# A minibinder for an olive replication protein A domain

The surface this binder covered had a helical stretch rich in hydrophobic side chains, flanked by strands and loops that mixed charged and aromatic residues. It belonged to the replication protein A 70 kDa DNA-binding subunit B/D first OB fold domain-containing protein of olive, Olea europaea subsp. europaea. All structures and binding effects described here were predicted by computation, and none should be taken as a measurement.

Target sequence: MAAPHKFILQISASKTNWSVKVIVVRKQFPKTARNSNSRYQNLTLMDLERKEITATMYDANITALNNQFELGKTNIVSNATVKDFKSEFRSFPEQKMWNVTGRTNVEELNEDNLNVMFSKFELTAFK

Starting binder: SPEMRQLRTILRKLLRAAKNMIKYMEKNGADEDDLKMLKKIYKKLKRAENGNVSEKVLKKVLRKALSVIQEFRGQLSEGDDEDDFFAFLDDDQ

Predicted structure:
């Protein structure tokens, strides 16, 4: 039996066996780090309370999850690794982020939120 | 259908955004491969506007176009400093 879905703000680094229902509102292109051979890809995920979190995939996980996290799609994300944002990049104190790893389960739902995501895109572009 | 009309409205807005972005990038000497990618997206959007495409196909085109447009709009504001931060967060490999 799966536990009830949590919201982003309920997730801490010490919590285990959690899942969150999220919409992909941004999917950046994969990047190669300047000072290493590491590749990473950032996502912005939004839960049903409209809270956002940055999720990052590294190296082989980028390729393994390439067909998941489609923009505007809903996913159930379970047991990503919770990390602190580096203080110089935080938008607020205690801001967290997720690493999507080989232990993370990602289930894409047949729900399309393209209109919600476009509305959000339009708002962030508006001055 | 109401859903299709809404998607067509998004299509028109993305066409304008892509066209304006292409003009900006051409004026400012953007990378040739980036410009080619954005022009390819513009052509896909234009083809979807002129054709009788299904809702599923339209959503796929819009999703891809929005992803590309988001990326290029973000590149100027994010800078290279984040690169170092994310490169060092991979603890689980």
């Amino acid at each position: 039996m799966a536990a009830p879905h949590k919201f982003i703000l309920q997730i801490s680094a010490s919590k285990t066996n959690w899942s969150v229902k999220v919409i992909v509102v941004r999917k950046q292109f994969p990047k190669t780090a300047r000072n290493s051979n590491s590749r990473y890809q950032n996502l912005t995920l939004m839960d049903l309370e409209r809270k956002e979190i940055t999720a990052t995939m590294y190296d082989a996980n980028i390729t393994a999850l390439n067909n998941q996290f489609e923009l505007g799609k809903t996913n159930i994300v379970s047991n990503a690794t919770v990390k602190d944002f580096k203080s110089e990049f935080r938008s607020f104190p205690e801001q967290k982020m997720w690493n999507v790893t080989g232990r993370t389960n990602v289930e894409e739902l047949n729900e399309d939120n393209l209109n919600v995501m476009f509305s959000k895109f339009e708002l962030t572009a508006f001055k | 259908s109401p859903e299709m009309r809404q998607l067509r409205t998004i299509l028109r807005k993305l066409l304008r955004a892509a066209k304006n972005m292409i003009k900006y990038m051409e004026k400012n000497g953007a990378d040739e491969d980036d410009l080619k990618m954005l022009k390819k997206i513009y052509k896909k959007l234009k083809r979807a506007e002129n054709g009788n495409v299904s809702e599923k196909v339209l959503k796929k085109v819009l999703r891809k176009a929005l992803s590309v447009i988001q990326e290029f709009r973000g590149q100027l504001s994010e800078g290279d400093d984040e690169d170092d931060f994310f490169a060092f967060l991979d603890d689980d490999q």

The 93-residue binder had three helices and an acidic tail. Its first and third helices met the target helix bearing Leu114, Met117, Phe118 and Phe121. The third also reached target Arg26 and Phe29, while the tail lay across target Tyr40, Phe89 and Met97. Each mutant was built on the best design so far, the incumbent, and compared with it.

1. D80Y replaced binder Asp80, at the end of the third helix, whose backbone hydrogen-bonded to target Arg34. Predicted affinity was essentially unchanged, and the starting design stayed. The tyrosine found no lasting partner, while neighboring Asp81 left target Phe89 and formed a salt bridge with Arg34. One acid may simply have covered for the other.

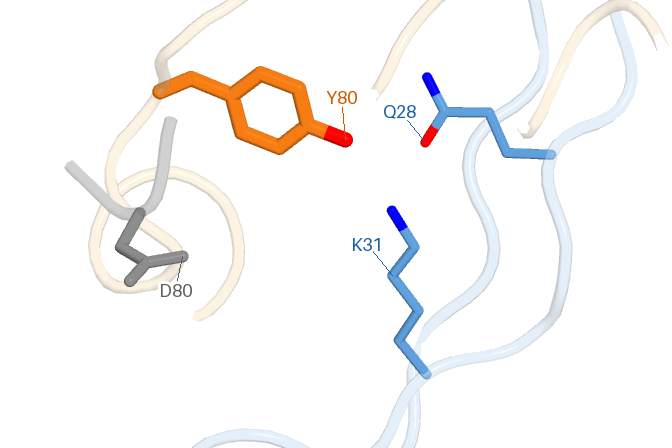
D80Y near target Gln28 and Lys31, with the old binder laid onto the new pose, the old side chain in gray, the new in orange and target residues in blue. The close-ups each come from a single predicted structure, whose polar contacts are dashed; the description keeps to bonds found in a majority of the models.

2. E71D shortened binder Glu71, on the third helix, which lay against target Phe29 and hydrogen-bonded to its backbone. Predicted affinity fell, and the substitution was dropped. The mutant could not be placed reliably on the target. Aspartate keeps the charge, so its shorter reach or weaker preference for helices was a plausible cause.

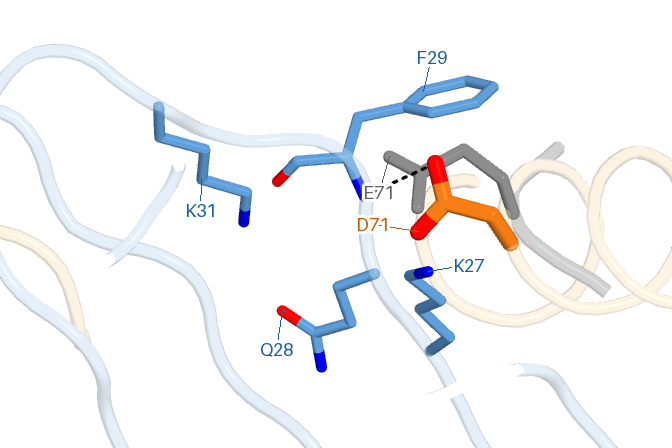
E71D with target Lys27, Gln28, Phe29 and Lys31.

3. K13H changed binder Lys13, on the first helix, which rested on target Phe118 and formed a salt bridge with Glu122. Modelled affinity held level, so the incumbent remained. Histidine kept the Phe118 contact and hydrogen-bonded to Glu122, while binder Tyr24 and Leu76 picked up target Phe126. The salt bridge appeared to be replaceable.

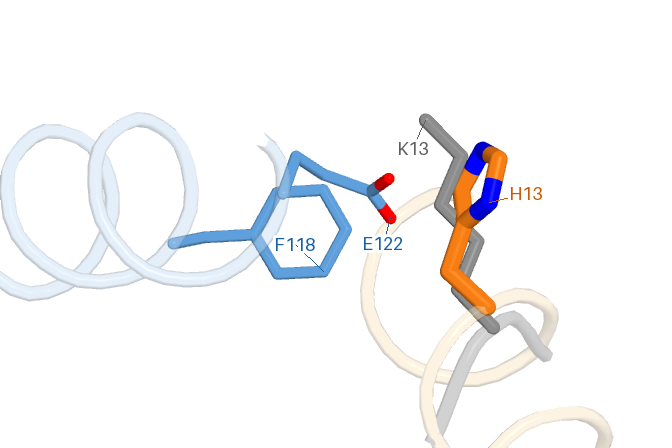
K13H with target Phe118 and Glu122.

4. Q70A trimmed binder Gln70, on the third helix, which hydrogen-bonded to the backbone of target Val25 and touched Arg26 and Phe121. The substitution was expected to enhance affinity, and this mutant became the incumbent. Alanine kept only the Phe121 contact, but its neighbors gained partners: Ser67 met target Leu71, Phe72 met target Phe29, and Glu71 traded its backbone hydrogen bond for a salt bridge with target Arg26. Binder Asp80 and Asp81 lost their contacts. A small, helix-favoring residue probably let the helix settle more snugly, outweighing the lost hydrogen bonds.

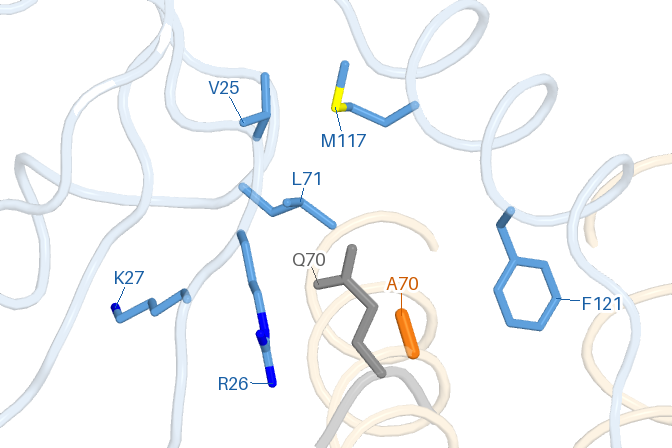
Q70A with target Val25, Arg26, Lys27, Leu71, Met117 and Phe121.

5. R73K, A87R and D90Q came together. On the third helix, binder Arg73 touched target Phe121, Thr124 and Phe126 and hydrogen-bonded to the backbones of the first two. In the tail, Ala87 touched target Ala33, and Asp90 had no regular partner. Predicted affinity barely moved, and none of the three was kept. The new lysine lay against target Phe121, Thr124 and Ala125 and retained the backbone bond to Thr124, while both new tail residues stayed unengaged. Lysine seemed a fair stand-in for arginine, although it was not tested alone.

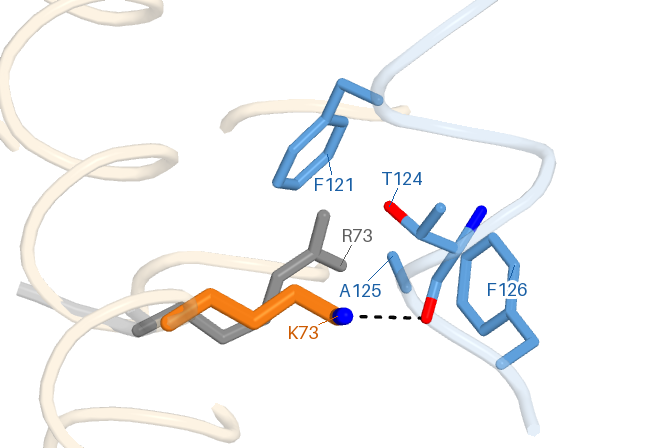
R73K with target Phe121, Thr124, Ala125 and Phe126.

6. E71W put tryptophan in place of binder Glu71, which now paired with target Arg26 and leaned on Gln28 and Phe29. Predicted affinity fell sharply, and the mutant was discarded. No trustworthy binding arrangement emerged. An aromatic ring might seem a natural partner for Phe29, but this one removed the charge facing Arg26 and added considerable bulk. Together with E71D, the result suggested that both the length and the charge of glutamate suited this spot.

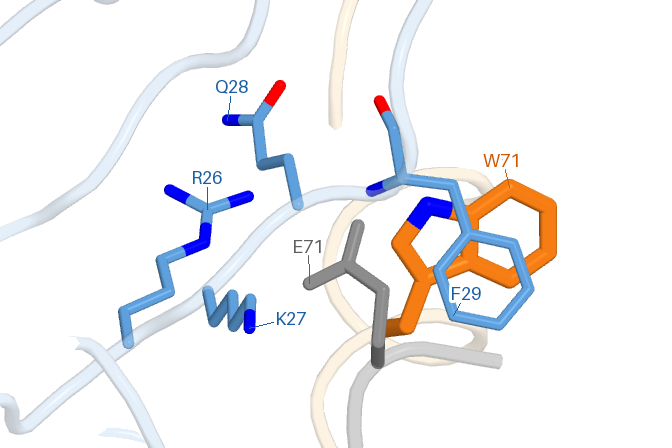
E71W with target Arg26, Lys27, Gln28 and Phe29.

7. I10Y, E71Y and F86L altered three regions of the binder. Ile10, on the first helix, touched target Phe118, and Glu71 held Arg26, Gln28 and Phe29. Phe86, in the tail, sat among target Tyr40, Asn42, Thr54, Phe85 and Met97, with a backbone hydrogen bond to Tyr58. The combination was expected to reduce affinity greatly and was set aside. Its position on the target was uncertain. Another aromatic in place of Glu71 was an obvious suspect, but the other two substitutions could also have contributed.

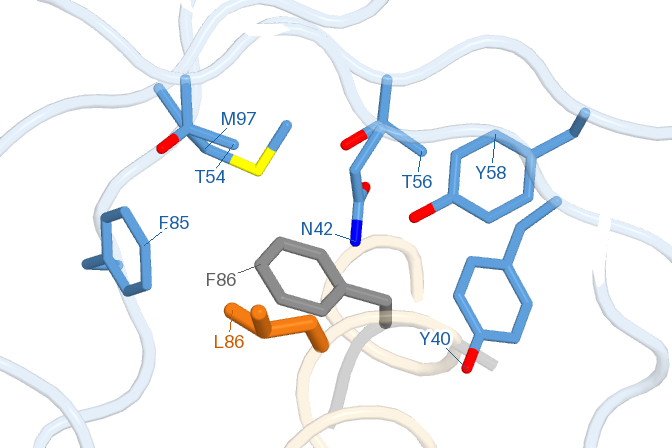
F86L with target Tyr40, Asn42, Thr54, Thr56, Tyr58, Phe85 and Met97.

8. R73Q exchanged binder Arg73, with its contacts to target Phe121, Thr124 and Phe126, for a shorter, neutral residue. Predicted affinity declined, so arginine stayed. Glutamine nevertheless touched all three, added Leu123, and hydrogen-bonded to Thr124 and the Glu122 backbone, although binder Val68 lost target Phe29. These contacts did not readily explain the decline. Since lysine had been tolerated in a combination, positive charge may have helped near the exposed carbonyls at the end of the target helix.

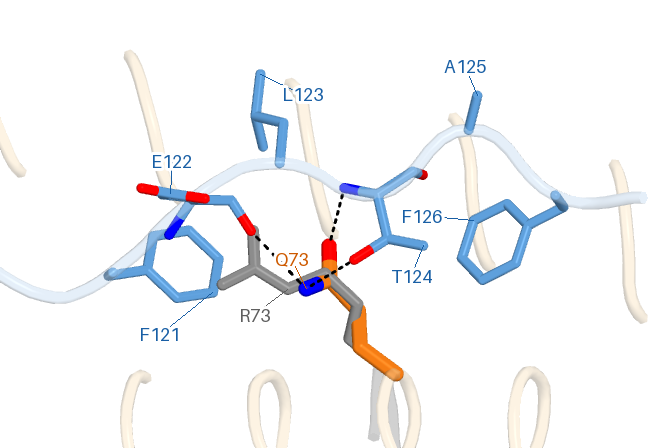
R73Q with target Phe121, Glu122, Leu123, Thr124, Ala125 and Phe126.

9. L66W enlarged binder Leu66, on the third helix, which nestled among target Leu71, Met117, Phe118 and Phe121. A steep drop in predicted affinity followed, and leucine was retained. The mutant had no dependable docked structure. Leucine probably already filled this hydrophobic hollow, leaving too little room for a rigid double ring.

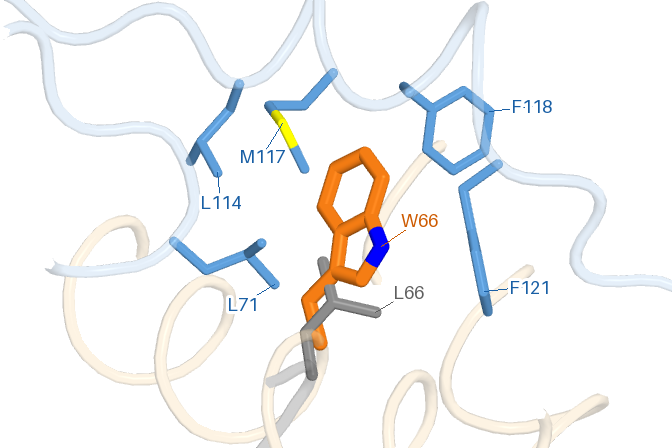
L66W with target Leu71, Leu114, Met117, Phe118 and Phe121.

10. I10M, D84G and L89V combined one substitution in the first helix with two in the tail. Binder Ile10 touched target Phe118, Asp84 formed a salt bridge with target Arg34, and Leu89 touched target Met97 while its backbone hydrogen-bonded to Tyr58 and Asn99. Predicted affinity rose substantially, and all three passed into the new incumbent. Methionine reached target Leu114 as well as Phe118, and binder Arg63 also gained Leu114. Gly84 and Val89 made no persistent contacts, and binder Arg73 and Asp83 lost some of theirs. A flexible methionine may have fitted the hydrophobic patch better, or releasing the tail may have favored the helical interface. No mutant separated these possibilities.

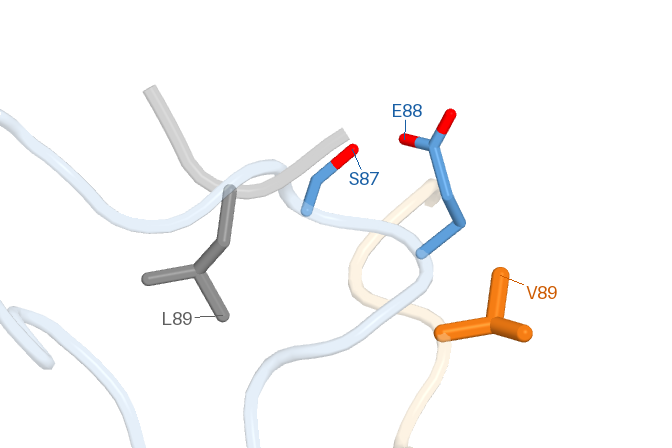
L89V near target Ser87 and Glu88, with the old binder laid onto the new pose.

11. I69P placed proline in the third helix, where binder Ile69 rested against target Phe121. This was expected to reduce affinity severely, and it was not adopted. No convincing complex was obtained. Proline lacks the amide hydrogen needed for helical hydrogen bonding, so it probably distorted the helix that carried much of the interface.

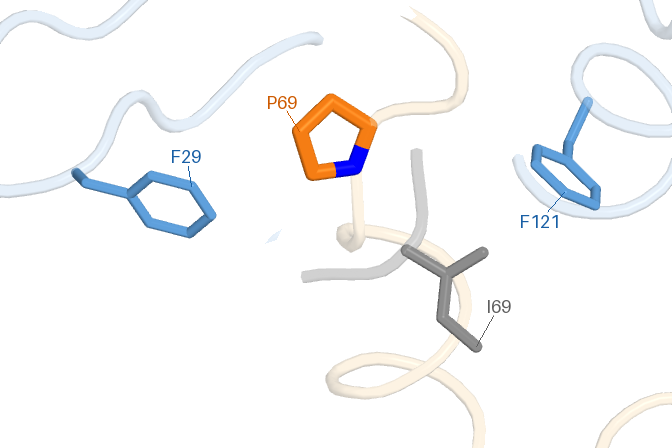
I69P with target Phe29 and Phe121, the mutant laid onto the earlier design's pose.

12. K13F made an aromatic of binder Lys13, which touched target Phe118 and formed a salt bridge with Glu122. There was no appreciable change in predicted affinity, and lysine remained. The binder shifted on the target, with the new ring touching Phe118, Phe121, Glu122, Ala125 and Phe126, and binder Leu14 reaching Phe121. Broader packing may have offset the lost salt bridge. As with histidine, a different chemistry did about equally well.

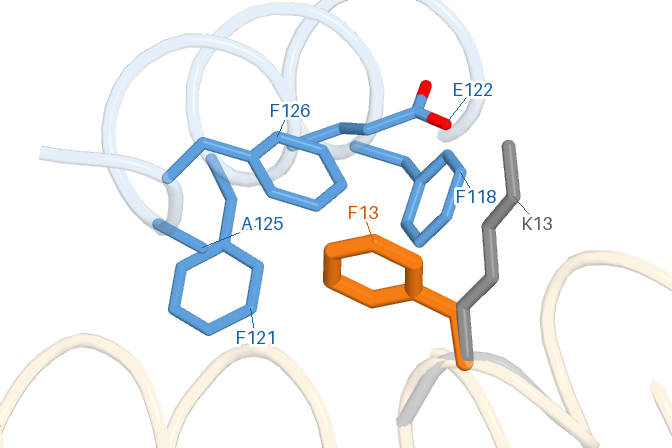
K13F with target Phe118, Phe121, Glu122, Ala125 and Phe126.

13. R63Y, R73Y and F85Y introduced three tyrosines. Binder Arg63, on the third helix, formed a salt bridge with target Asp112, hydrogen-bonded to the Leu71 backbone and touched Glu70, Leu114 and the like-charged Lys73. Binder Arg73 touched target Phe121 and Ala125 and hydrogen-bonded to Phe121 and Thr124, while binder Phe85 had no stable contact. Predicted affinity went down, and the incumbent stood. Tyr63 hydrogen-bonded to target Asp112 and the backbones of Asn113 and Leu114, Tyr73 kept the packing without the hydrogen bonds, and Tyr85 stayed free. Losing either arginine could have been costly, but the individual effects were unresolved.

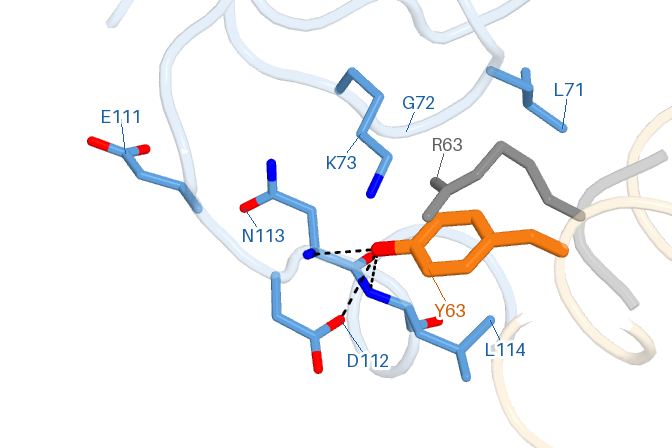
R63Y with target Leu71, Gly72, Lys73, Glu111, Asp112, Asn113 and Leu114.

14. F85A removed the ring of binder Phe85, a tail residue that had touched the target in the starting design but no longer did so consistently. Computed affinity stayed about the same, and the substitution was not kept. Alanine touched target Phe89, binder Arg63 gained a salt bridge with target Glu70, and binder Arg73 regained Phe126 and the Thr124 backbone. The ring apparently contributed little by this stage.

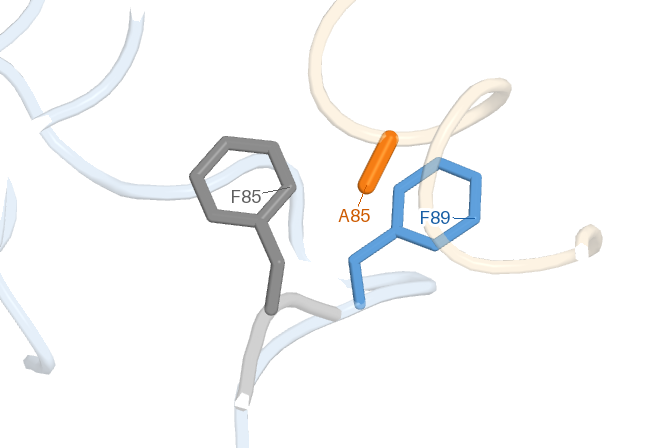
F85A with target Phe89, the old binder laid onto the new pose.

15. S77K added a positive charge at binder Ser77, late in the third helix, which had no consistent target partner. The predicted effect on affinity was negligible, leaving the incumbent in place. Lysine found no partner either, probably because this position lay outside the interface.

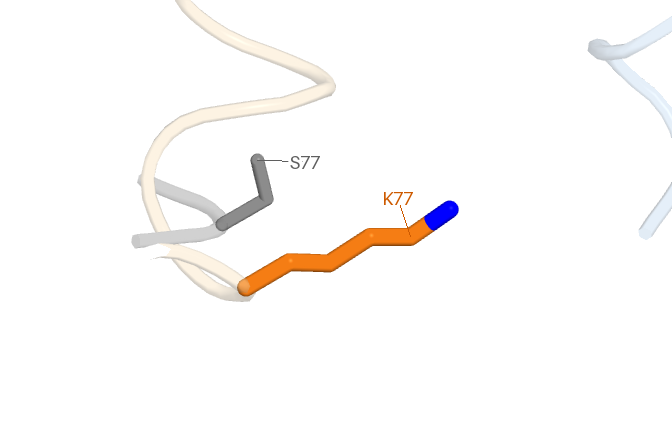
S77K, with the old binder laid onto the new pose and no target residue close enough to draw.

16. F88Y added a hydroxyl to binder Phe88, in the tail, which only grazed target Phe89. Predicted affinity was much the same, and phenylalanine stayed. Tyrosine brushed target Asn35 instead. Binder Tyr24 and Arg73 gained target Phe126, and Arg73 bonded to the Thr124 backbone but lost Ala125. A loosely held tail would explain the indifference.

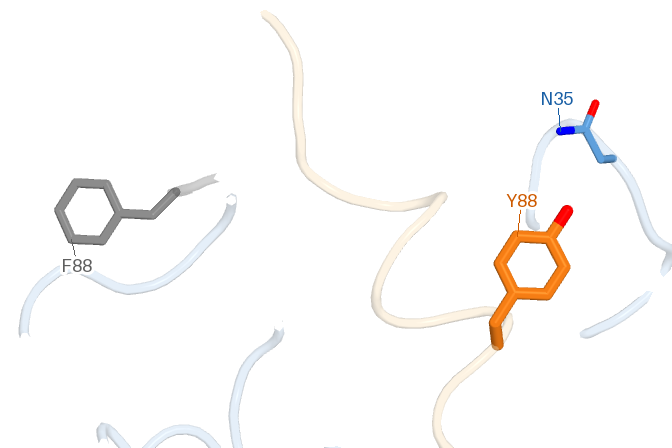
F88Y with target Asn35, the old binder laid onto the new pose.

The best design overall was mutant 10, carrying I10M, Q70A, D84G and L89V. Its predicted affinity was far above that of the starting design, and its interface was modelled with confidence.

Best design: SPEMRQLRTMLRKLLRAAKNMIKYMEKNGADEDDLKMLKKIYKKLKRAENGNVSEKVLKKVLRKALSVIAEFRGQLSEGDDEDGFFAFVDDDQ

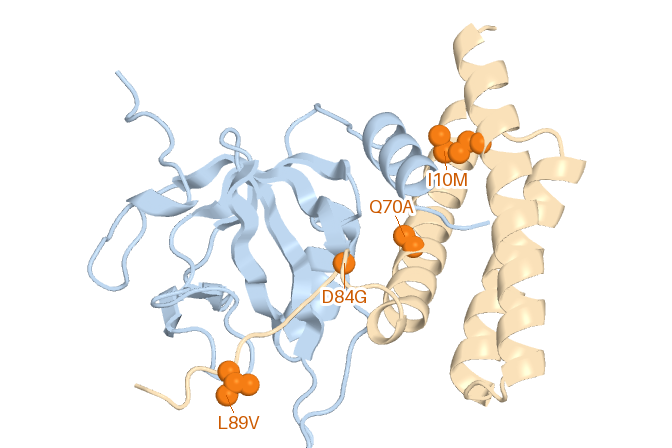
The whole final complex, with the target in pale blue, the binder in pale orange and side chains that differ from the start as orange spheres.

For this target, the predictions favored an intact third helix, backed by the first, covering target Leu114, Met117, Phe118 and Phe121. Binder Leu66 and Ile69 supplied medium-sized hydrophobic side chains, with Leu14 and Met10 alongside, though methionine's benefit was never isolated. Position 70 did better with a small alanine than with glutamine.

Around that core, the predictions favored glutamate at binder position 71, facing target Arg26, and a long, positive side chain at 73, near the end of the target helix. Binder Arg63 paired with target Asp112 but was only changed in combination, while Met37, Val68, Phe72 and Gln75 gathered around target Phe29. Position 13 accepted lysine, histidine or phenylalanine, and the tail appeared to matter less, retaining only a salt bridge from binder Asp90 to target Arg90. The changes to avoid, by these predictions, were tryptophan at 66, proline at 69, a shorter acid or a bulky aromatic at 71, and probably loss of the positive charge at 73.